Q: Which surface of the target does this binder cover, and what are the two starting sequences? The target is endonuclease V from an unclassified Pedobacter, a member of a family of enzymes that cut DNA near deaminated bases.
Target sequence: MKLIIDVAYQNNEAKVVGGFFEDWSDDVVFKQSSKIVENVQDYVSGEFYKRELPCILEFLKDVPLDEIELLIIDGFIYLDDERKYGLGAYLYDSLDKKIPIIGAAKSRFYSNTKYVEEVFRGESKKPLYVSAIGIELPEAALLIANMYGKYRLPNLIKEVDTETKNTWIIQ
Starting binder sequence: MTEEEKELLKEYARELRANVGKDAMNTRALEHEIENFVRKYGLPEYKGGTEDEDFDEWAKRILKALE

The predicted pose of the binder on its target:
């Protein structure tokens, strides 16, 4: 199975959401899991991975990783054409380089032109910025392009993104 | 929304505009901070998943809503 991960933050907490799917053409995840991570660091300019990576790894402790064939994240593998590590490269290394990672980002990063492909979906004039490690970038881009949905974000990715933003119950 | 919260959100929106294309990590962090205000106060949501809106355009809509 394949796993989409996204994270949202509120105060000193993070909500990590994982959506599990089998086929690239699926329209909905078959399973969804979430975890609230407490005592999350404030972001540090240029070092956001120090905030998000521990949250993702904490969530993954509850995931049978030997059943996961691929991960999708909101972010980049590399931050520039010299392969400065982004969130995706750190995550790949933290998982012993055993699980391919595709980054599907909504925002561009001008200094990375070699390791990112722009993927246009439906009639959108704004691309997804696709990067990959453990799988060839042209293959990853094609997979993202052909995911179910008529909008910029594939339905599977939008489902997970929406769940990170659903109201945490305030008591 | 307090005046302090309003000024903080204006600062986040201006910083988002300054970071788009330059620092992907800061852009993601600022997106999350702004989304907290959007959820709390019913402010304009980011539409870039289903419409042609980038973060710069969203930040402008936030600033306009705060006039």
């Amino acid at each position: 199975m394949k796993l989409i991960i996204d994270v949202a933050y509120q105060n000193n907490e993070a909500k990590v959401v994982g959506g599990f799917f089998e086929d690239w053409s699926d329209d909905v995840v078959f399973k969804q899991s979430s975890k609230i991570v407490e005592n999350v660091q404030d972001y540090v300019s240029g070092e956001f991975y120090k905030r998000e990576l521990p949250c993702i790894l904490e969530f993954l402790k509850d995931v049978p990783l030997d059943e996961i064939e691929l991960l999708i994240i909101d972010g980049f593998i590399y931050l520039d054409d010299e392969r400065k590590y982004g969130l995706g490269a750190y995550l790949y290394d933290s998982l012993d380089k055993k699980i391919p990672i595709i980054g599907a980002a909504k925002s561009r990063f001008y200094s990375n032109t070699k390791y990112v492909e722009e993927v246009f979906r439906g009639e959108s004039k704004k691309p997804l910025y696709v990067s990959a490690i453990g799988i060839e970038l042209p293959e990853a881009a094609l997979l993202i392009a052909n995911m179910y949905g008529k909008y910029r974000l594939p339905n599977l990715i939008k489902e997970v993104d929406t769940e990170t933003k659903n109201t945490w119950i305030i008591q | 929304m307090t005046e302090e919260e309003k000024e903080l959100l204006k600062e986040y929106a201006r910083e988002l505009r300054a970071n788009v294309g330059k620092d992907a990590m800061n852009t993601r962090a600022l997106e999350h901070e702004i989304e907290n205000f959007v959820r709390k106060y019913g402010l304009p949501e980011y539409k870039g998943g289903t419409e042609d809106e980038d973060f710069d355009e969203w930040a402008k809509r936030i600033l306009k809503a705060l006039e």

A: The binder, a 67-residue minibinder, covers a mixed surface. One part is greasy and aromatic, around the target's Tyr43, Phe48, Phe76 and Leu79. Another is acidic, with Glu52 and Asp74, and a third is rich in positive charge, with Lys106, Lys125, Lys126, Arg152 and Lys165. The binder's second helix lies over much of this, and the loop after it and the start of the third helix cover the rest. Every structure and every verdict on binding here is calculated, and none has been measured at the bench.

Q: Start at the third helix. Binder Phe55 sits at its beginning. What does Phe55→Arg do?

A: This candidate is less likely to bind, by the model, so the starting design remains the best design so far. Phe55 packs against the target's Ser107, whereas Arg55 has no reliably predicted position. The target's Lys106 and Arg108 flank that serine, so a positive side chain may be poorly suited here.

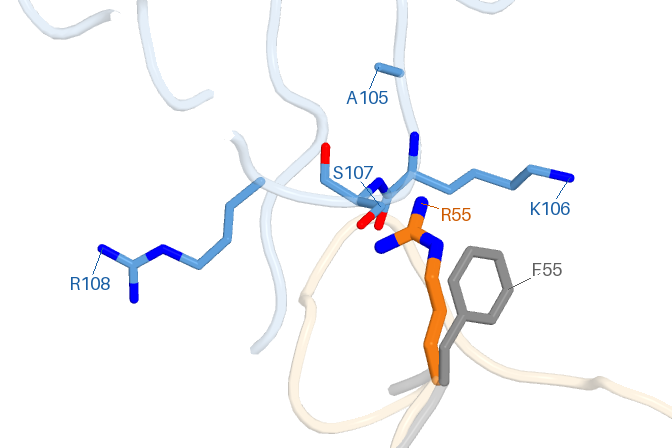
Phe55→Arg laid onto the earlier design's pose, with the old side chain gray, the new one orange and target residues Ala105, Lys106, Ser107 and Arg108 blue. Each close-up shows one of several predicted models, with close polar atoms joined by dashes; the text counts only contacts that most of the models share.

Q: Now the second helix. Ala29 is near its middle, facing the target. What about Ala29→Phe?

A: It is much more likely to bind, by the model, and becomes the best design so far. Ala29 already touches the target's Tyr43 and Phe48, and Phe29 meets the same two residues. The likely gain is size and aromatic character: a ring can cover far more of two aromatic neighbors than a methyl group can. Binder Gly21 and Met25 also pick up backbone hydrogen bonds, to the target's Arg108 and Tyr43.

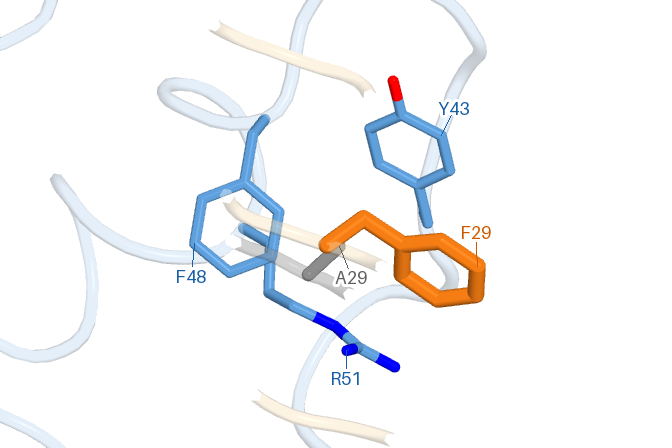
Ala29→Phe beside target residues Tyr43, Phe48 and Arg51.

Q: One helical turn earlier is Met25, in a largely greasy spot. What follows from Met25→Glu?

A: Predicted affinity is higher, and this edit is carried forward too. Met25 packs on the target's Gly46, Glu47, Phe48 and Leu79, and Glu25 keeps all four contacts. Its side chain adds hydrogen bonds to the backbone of Phe48 and Tyr49, while residue 25's own backbone bond to Tyr43 is lost. The new polar bonds probably outweigh that loss, even with the target's Glu47 close by.

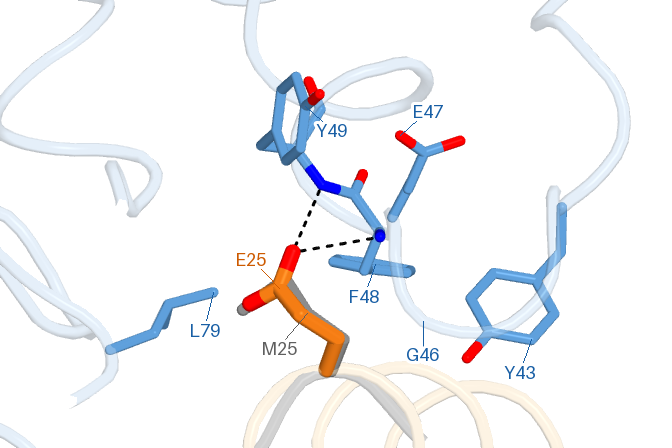
Met25→Glu among target residues Tyr43, Gly46, Glu47, Phe48, Tyr49 and Leu79.

Q: Asp52 lies in the loop between the second and third helices. How does Asp52→Leu fare?

A: Much worse: the candidate is predicted to bind far more weakly and is dropped. Asp52 hydrogen-bonds to the target's Ser124 and to the backbone of Lys125, and packs on Ser124, Lys125 and Lys126. Leu52 still packs on Ser124 and Lys125 but can make neither side-chain hydrogen bond. Losing a negative, polar group beside two lysines is the likely cost.

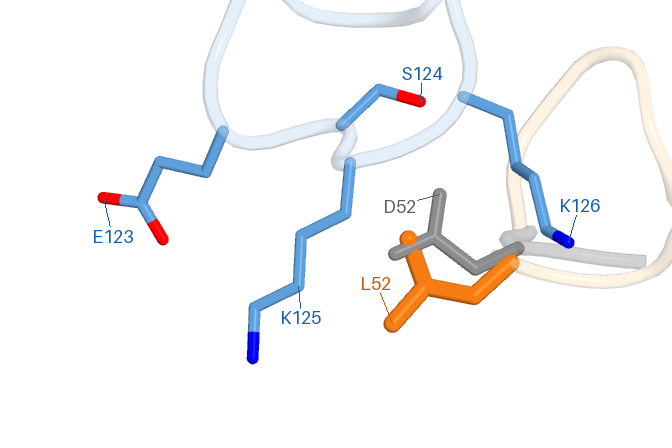
Asp52→Leu near target residues Glu123, Ser124, Lys125 and Lys126.

Q: Back to position 29, which now holds phenylalanine. What if it becomes a long, charged side chain, Phe29→Lys?

A: By the model, this candidate is much less likely to bind, so Phe29 stays. Phe29 packs on the target's Tyr43, Phe48 and Arg51; Lys29 keeps the first two and loses Arg51. Neighboring Glu25 also loses its contacts with Gly46 and Glu47 and its bond to the Phe48 backbone. New contacts elsewhere, including a salt bridge from binder Arg28 to the target's Asp6, don't make up for this. Lysine probably can't replace the ring's broad greasy surface.

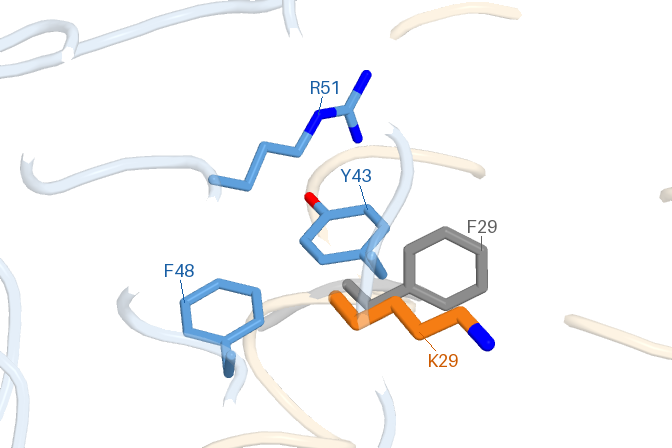
Phe29→Lys beside target residues Tyr43, Phe48 and Arg51.

Q: His32 is one turn further along the same helix. Does His32→Ile change much?

A: Predicted affinity is lower, and the best design so far is unchanged. His32 packs on the target's Tyr9 and Phe48, and so does Ile32. Arg28 even gains a salt bridge to Asp6. The listed contacts therefore don't explain the drop, though the edit does remove an aromatic, polar ring.

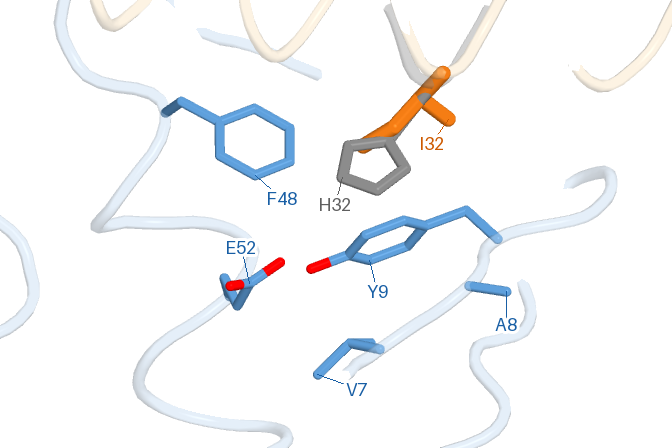
His32→Ile near target residues Val7, Ala8, Tyr9, Phe48 and Glu52.

Q: Arg28 sits beside Phe29, toward the acidic part of the target. What about Arg28→Tyr?

A: It is predicted to bind much more weakly, so Arg28 is kept. Arg28 forms salt bridges with the target's Glu52 and Asp74, bonds to the Asp74 backbone and packs on Phe48. Tyr28 touches more residues, adding Gly75, Phe76 and Phe109, and hydrogen-bonds to Asp74. What it lacks is a positive charge, which is probably what two acidic neighbors favor.

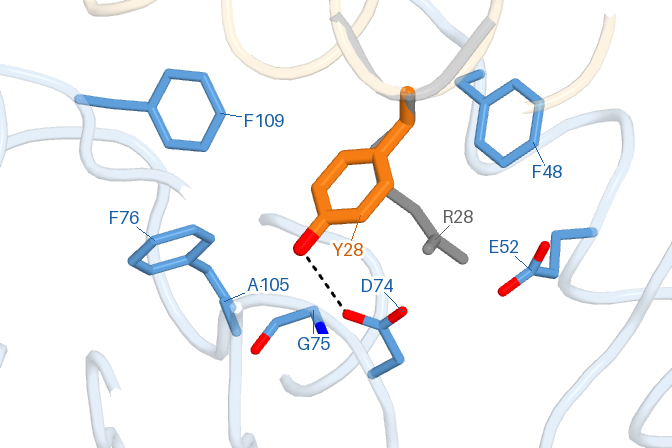
Arg28→Tyr among target residues Phe48, Glu52, Asp74, Gly75, Phe76, Ala105 and Phe109.

Q: Gly49 is in the loop after the second helix and has no side chain at all. What does Gly49→Gln bring?

A: Essentially nothing: predicted affinity is about the same, and the edit is not adopted. The backbone-to-backbone hydrogen bond with the target's Leu153 survives. Gln49 also packs on Leu153 and hydrogen-bonds to Asp161. The contacts don't show why these additions fail to help.

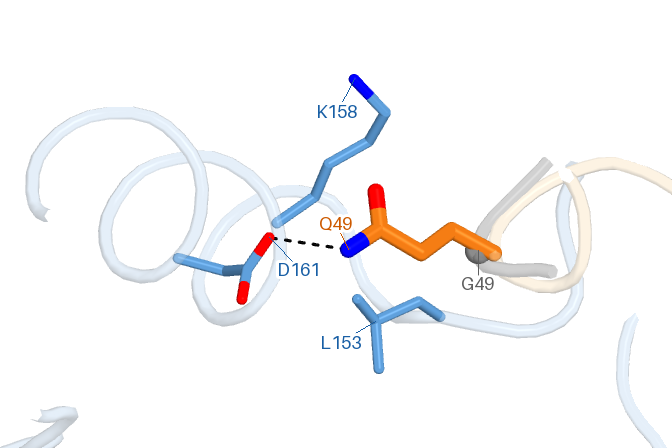
Gly49→Gln near target residues Leu153, Lys158 and Asp161.

Q: Asn26 is on the second helix, next to Glu25. Asn26→Gln only lengthens the side chain. Does that matter?

A: Hardly, by the model: the candidate is about as likely to bind, and Asn26 stays. Asn26 bonds to the target's Tyr43 through both backbone and side chain, and its side chain also reaches the Gly46 backbone. Gln26 keeps both Tyr43 bonds and packs on that ring, but loses the bond to Gly46. With the same amide group at either length, gain and loss may roughly cancel.

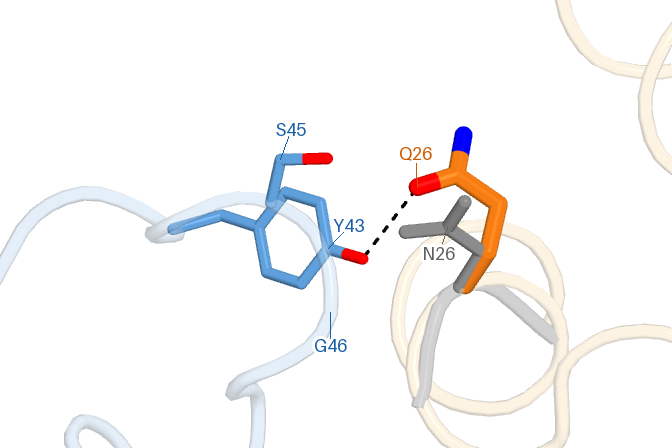
Asn26→Gln beside target residues Tyr43, Ser45 and Gly46.

Q: Glu31, further along that helix, has both a negative and a positive target residue nearby. What about Glu31→Tyr?

A: This candidate is more likely to bind, by the model, and becomes the best design so far. Glu31 forms a salt bridge with the target's Lys106 but also sits close to Asp74, a like charge. Tyr31 gives up the salt bridge and makes only light contact with Lys106, Asp161 and Lys165. Relief from the repulsion by Asp74 may contribute, but such slim contacts leave the reason uncertain.

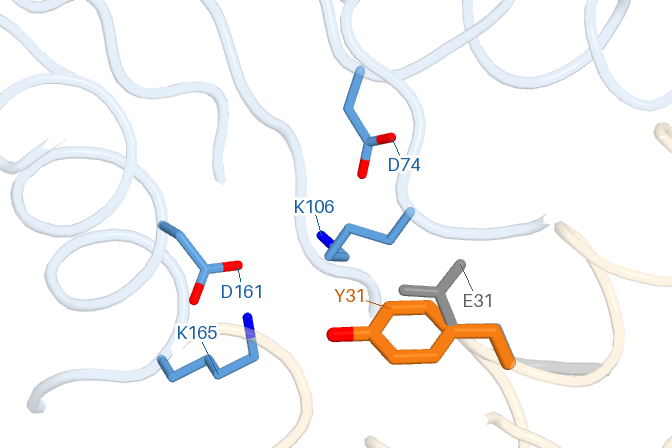
Glu31→Tyr near target residues Asp74, Lys106, Asp161 and Lys165.

Q: Arg39 is near the end of the second helix. Arg39→Lys keeps the charge. Is that enough?

A: Not according to the model, which puts predicted affinity lower; Arg39 stays. Arg39's side chain bonds to the backbone of the target's Tyr9 and packs on Lys165. Lys39 only grazes Tyr9, Gln10 and Lys165. Binder Asn36 picks up a bond to the Tyr9 backbone, yet the result still falls. Arginine's larger, flatter polar group probably matters here as well as its charge.

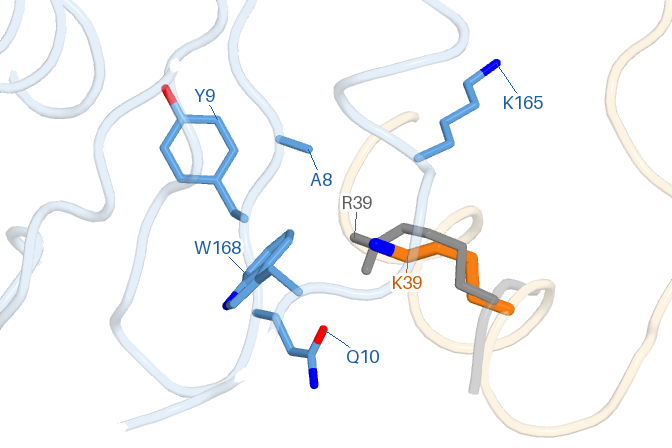
Arg39→Lys near target residues Ala8, Tyr9, Gln10, Lys165 and Trp168.

Q: Tyr46 is in the loop that follows. What happens with Tyr46→Met?

A: It is predicted to bind more weakly and is set aside. Tyr46 packs on the target's Lys106 and hydrogen-bonds to Arg152, while Met46 has no lasting contact with the target. Nearby, Gly48 and Gly49 lose their bonds to Arg152 and Leu153, and Thr50 loses Tyr151. Glu51 gains contacts with Ser124 and Tyr151. Methionine can't replace the tyrosine's hydrogen bond, which may help settle this loop.

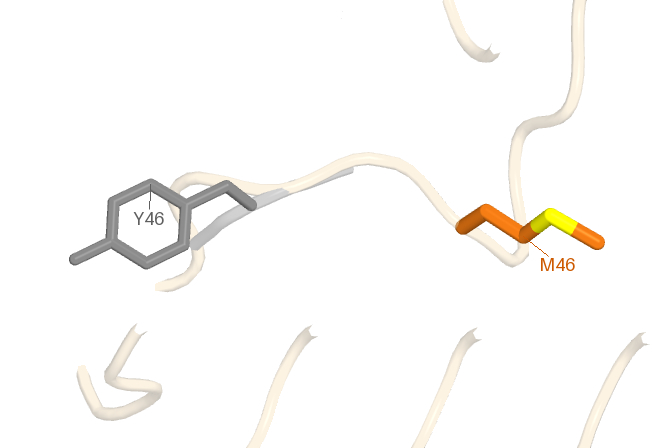
Tyr46→Met, with the old binder laid onto the new pose; no target residue is close enough to be drawn.

Q: Position 31 now holds tyrosine, which makes only light contact. Would Tyr31→Met do as well?

A: No, it is less likely to bind, by the model, and Tyr31 stays. Even the light contacts with the target's Lys106, Asp161 and Lys165 disappear, and binder Glu35 stops packing on Lys165. Both side chains are uncharged, so tyrosine's ring or its polar group probably adds something of its own.

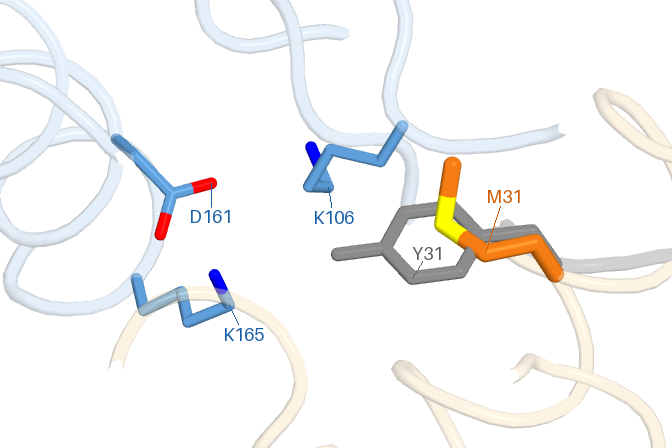
Tyr31→Met near target residues Lys106, Asp161 and Lys165.

Q: Glu33, on the second helix, faces a target arginine. What does the charge reversal Glu33→Arg do?

A: Predicted affinity drops, and the edit is rejected. Glu33 forms a salt bridge with the target's Arg51; Arg33 instead places a like charge beside it. Attraction turned to repulsion is the likely reason, and a new hydrogen bond from Arg39 to Gln10 doesn't offset it.

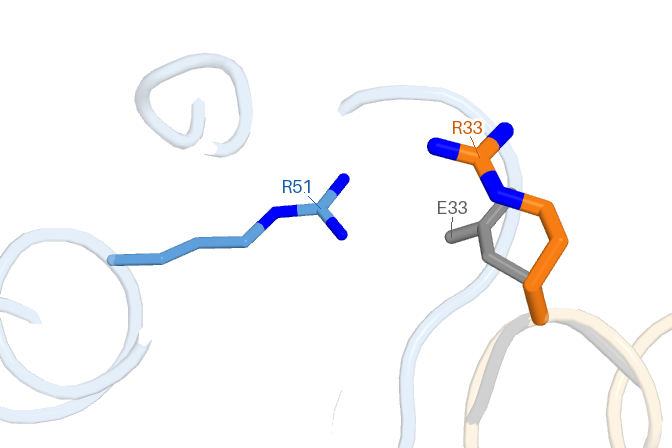
Glu33→Arg beside target residue Arg51.

Q: Position 25 now holds glutamate. Could another polar side chain serve, as in Glu25→His?

A: By the model, the candidate is much less likely to bind, and Glu25 remains. His25 has plenty of contacts: it packs on the target's Tyr43, Gly46, Glu47, Phe48 and Leu79, and bonds to the backbone of Gly46 and Phe48. It loses Glu25's bond to the Tyr49 backbone, and neighboring Asn26 loses its bond to Gly46. Contact count clearly doesn't settle the matter; glutamate's particular pair of bonds, to Phe48 and Tyr49, may.

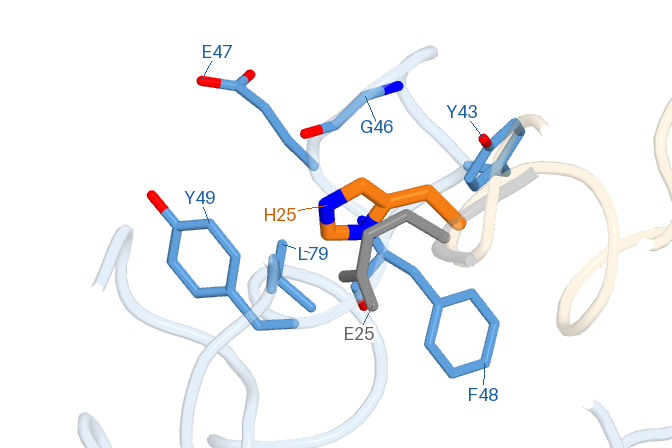
Glu25→His among target residues Tyr43, Gly46, Glu47, Phe48, Tyr49 and Leu79.

Q: And a small greasy one at the same place, Glu25→Val?

A: That too is predicted to bind much more weakly, so the edit goes no further. Val25 packs on the same four residues as Glu25, plus Tyr43, but its side chain can't hydrogen-bond to the Phe48 or Tyr49 backbone. Asn26 also loses its backbone bond to Tyr43 and its side-chain bond to Gly46. Greasy packing alone seems insufficient here.

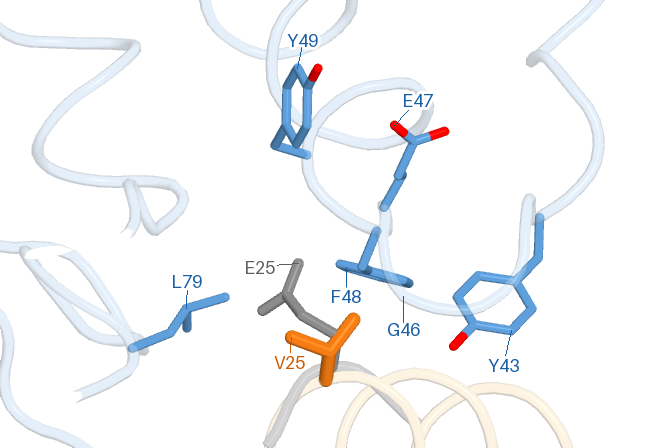
Glu25→Val among target residues Tyr43, Gly46, Glu47, Phe48, Tyr49 and Leu79.

Q: Phe29→Val keeps position 29 greasy but makes it smaller. Is that tolerated?

A: Poorly: predicted affinity is much lower, and Phe29 stays. Val29 still touches the target's Tyr43 and Phe48 but no longer Arg51. Glu25 again loses Gly46, Glu47 and its bond to the Phe48 backbone, as it does with Lys29. Being greasy is apparently not enough; the size and ring of phenylalanine seem to count.

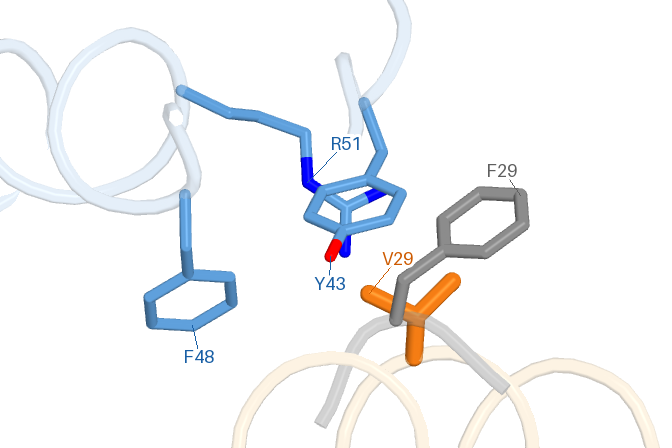
Phe29→Val beside target residues Tyr43, Phe48 and Arg51.

Q: Finally, Arg39→Ser puts a short, uncharged side chain at the end of the second helix. How does it do?

A: It is much less likely to bind, by the model, and is not kept. Ser39 has no lasting contact with the target, so the bond to the Tyr9 backbone and the packing on Lys165 both vanish. A new salt bridge from binder Glu57 to the target's Lys126 doesn't compensate. Serine is probably too short to do arginine's work.

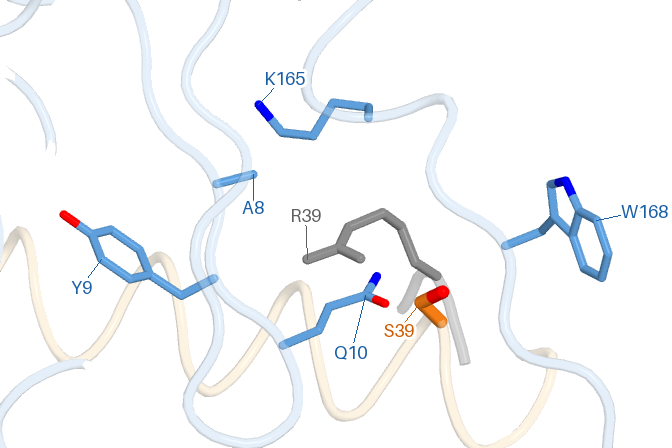
Arg39→Ser near target residues Ala8, Tyr9, Gln10, Lys165 and Trp168.

Q: Which design stands at the end?

A: The best design overall is the one carrying Ala29→Phe + Met25→Glu + Glu31→Tyr. By the model, it is much more likely to bind than the starting design.
Final binder sequence: MTEEEKELLKEYARELRANVGKDAENTRFLYHEIENFVRKYGLPEYKGGTEDEDFDEWAKRILKALE

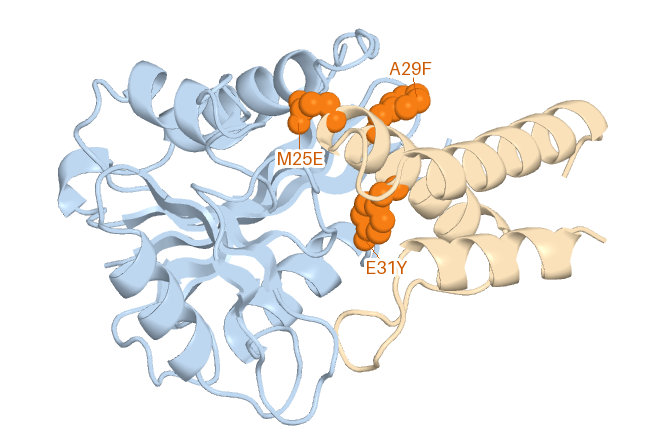
The whole final complex, target pale blue and binder pale orange, with the side chains that differ from the start shown as orange spheres.

Q: What, then, does this target want from a binder?

A: The predictions favor a second helix that does most of the work, with a different chemistry at each position. Position 29 wants a large aromatic side chain against the target's Tyr43 and Phe48; alanine, valine and lysine all score lower there. Position 25 favors glutamate, which packs and also bonds to the backbone of Phe48 and Tyr49, over methionine, histidine or valine. Position 28 favors a positive charge facing Glu52 and Asp74, and position 33 a negative one facing Arg51.

Arginine suits position 39, where lysine is weaker and serine weaker still. Histidine is preferred to isoleucine at 32, for reasons the contacts leave open. Tyrosine is favored at 31 over glutamate and methionine, though its contacts are slight. Position 26 accepts either asparagine or glutamine.

In the loop, aspartate at 52 suits the lysine-rich edge and tyrosine at 46 suits Lys106 and Arg152, while 49 tolerates glutamine without benefit. At 55, phenylalanine is preferred to arginine. The things to avoid are like charges face to face, small or charged replacements for the ring at 29, and greasy replacements for polar side chains that bond to the target. Extra contacts are no guarantee either: Arg28→Tyr and Glu25→His both gain some, and both are predicted to bind much more weakly.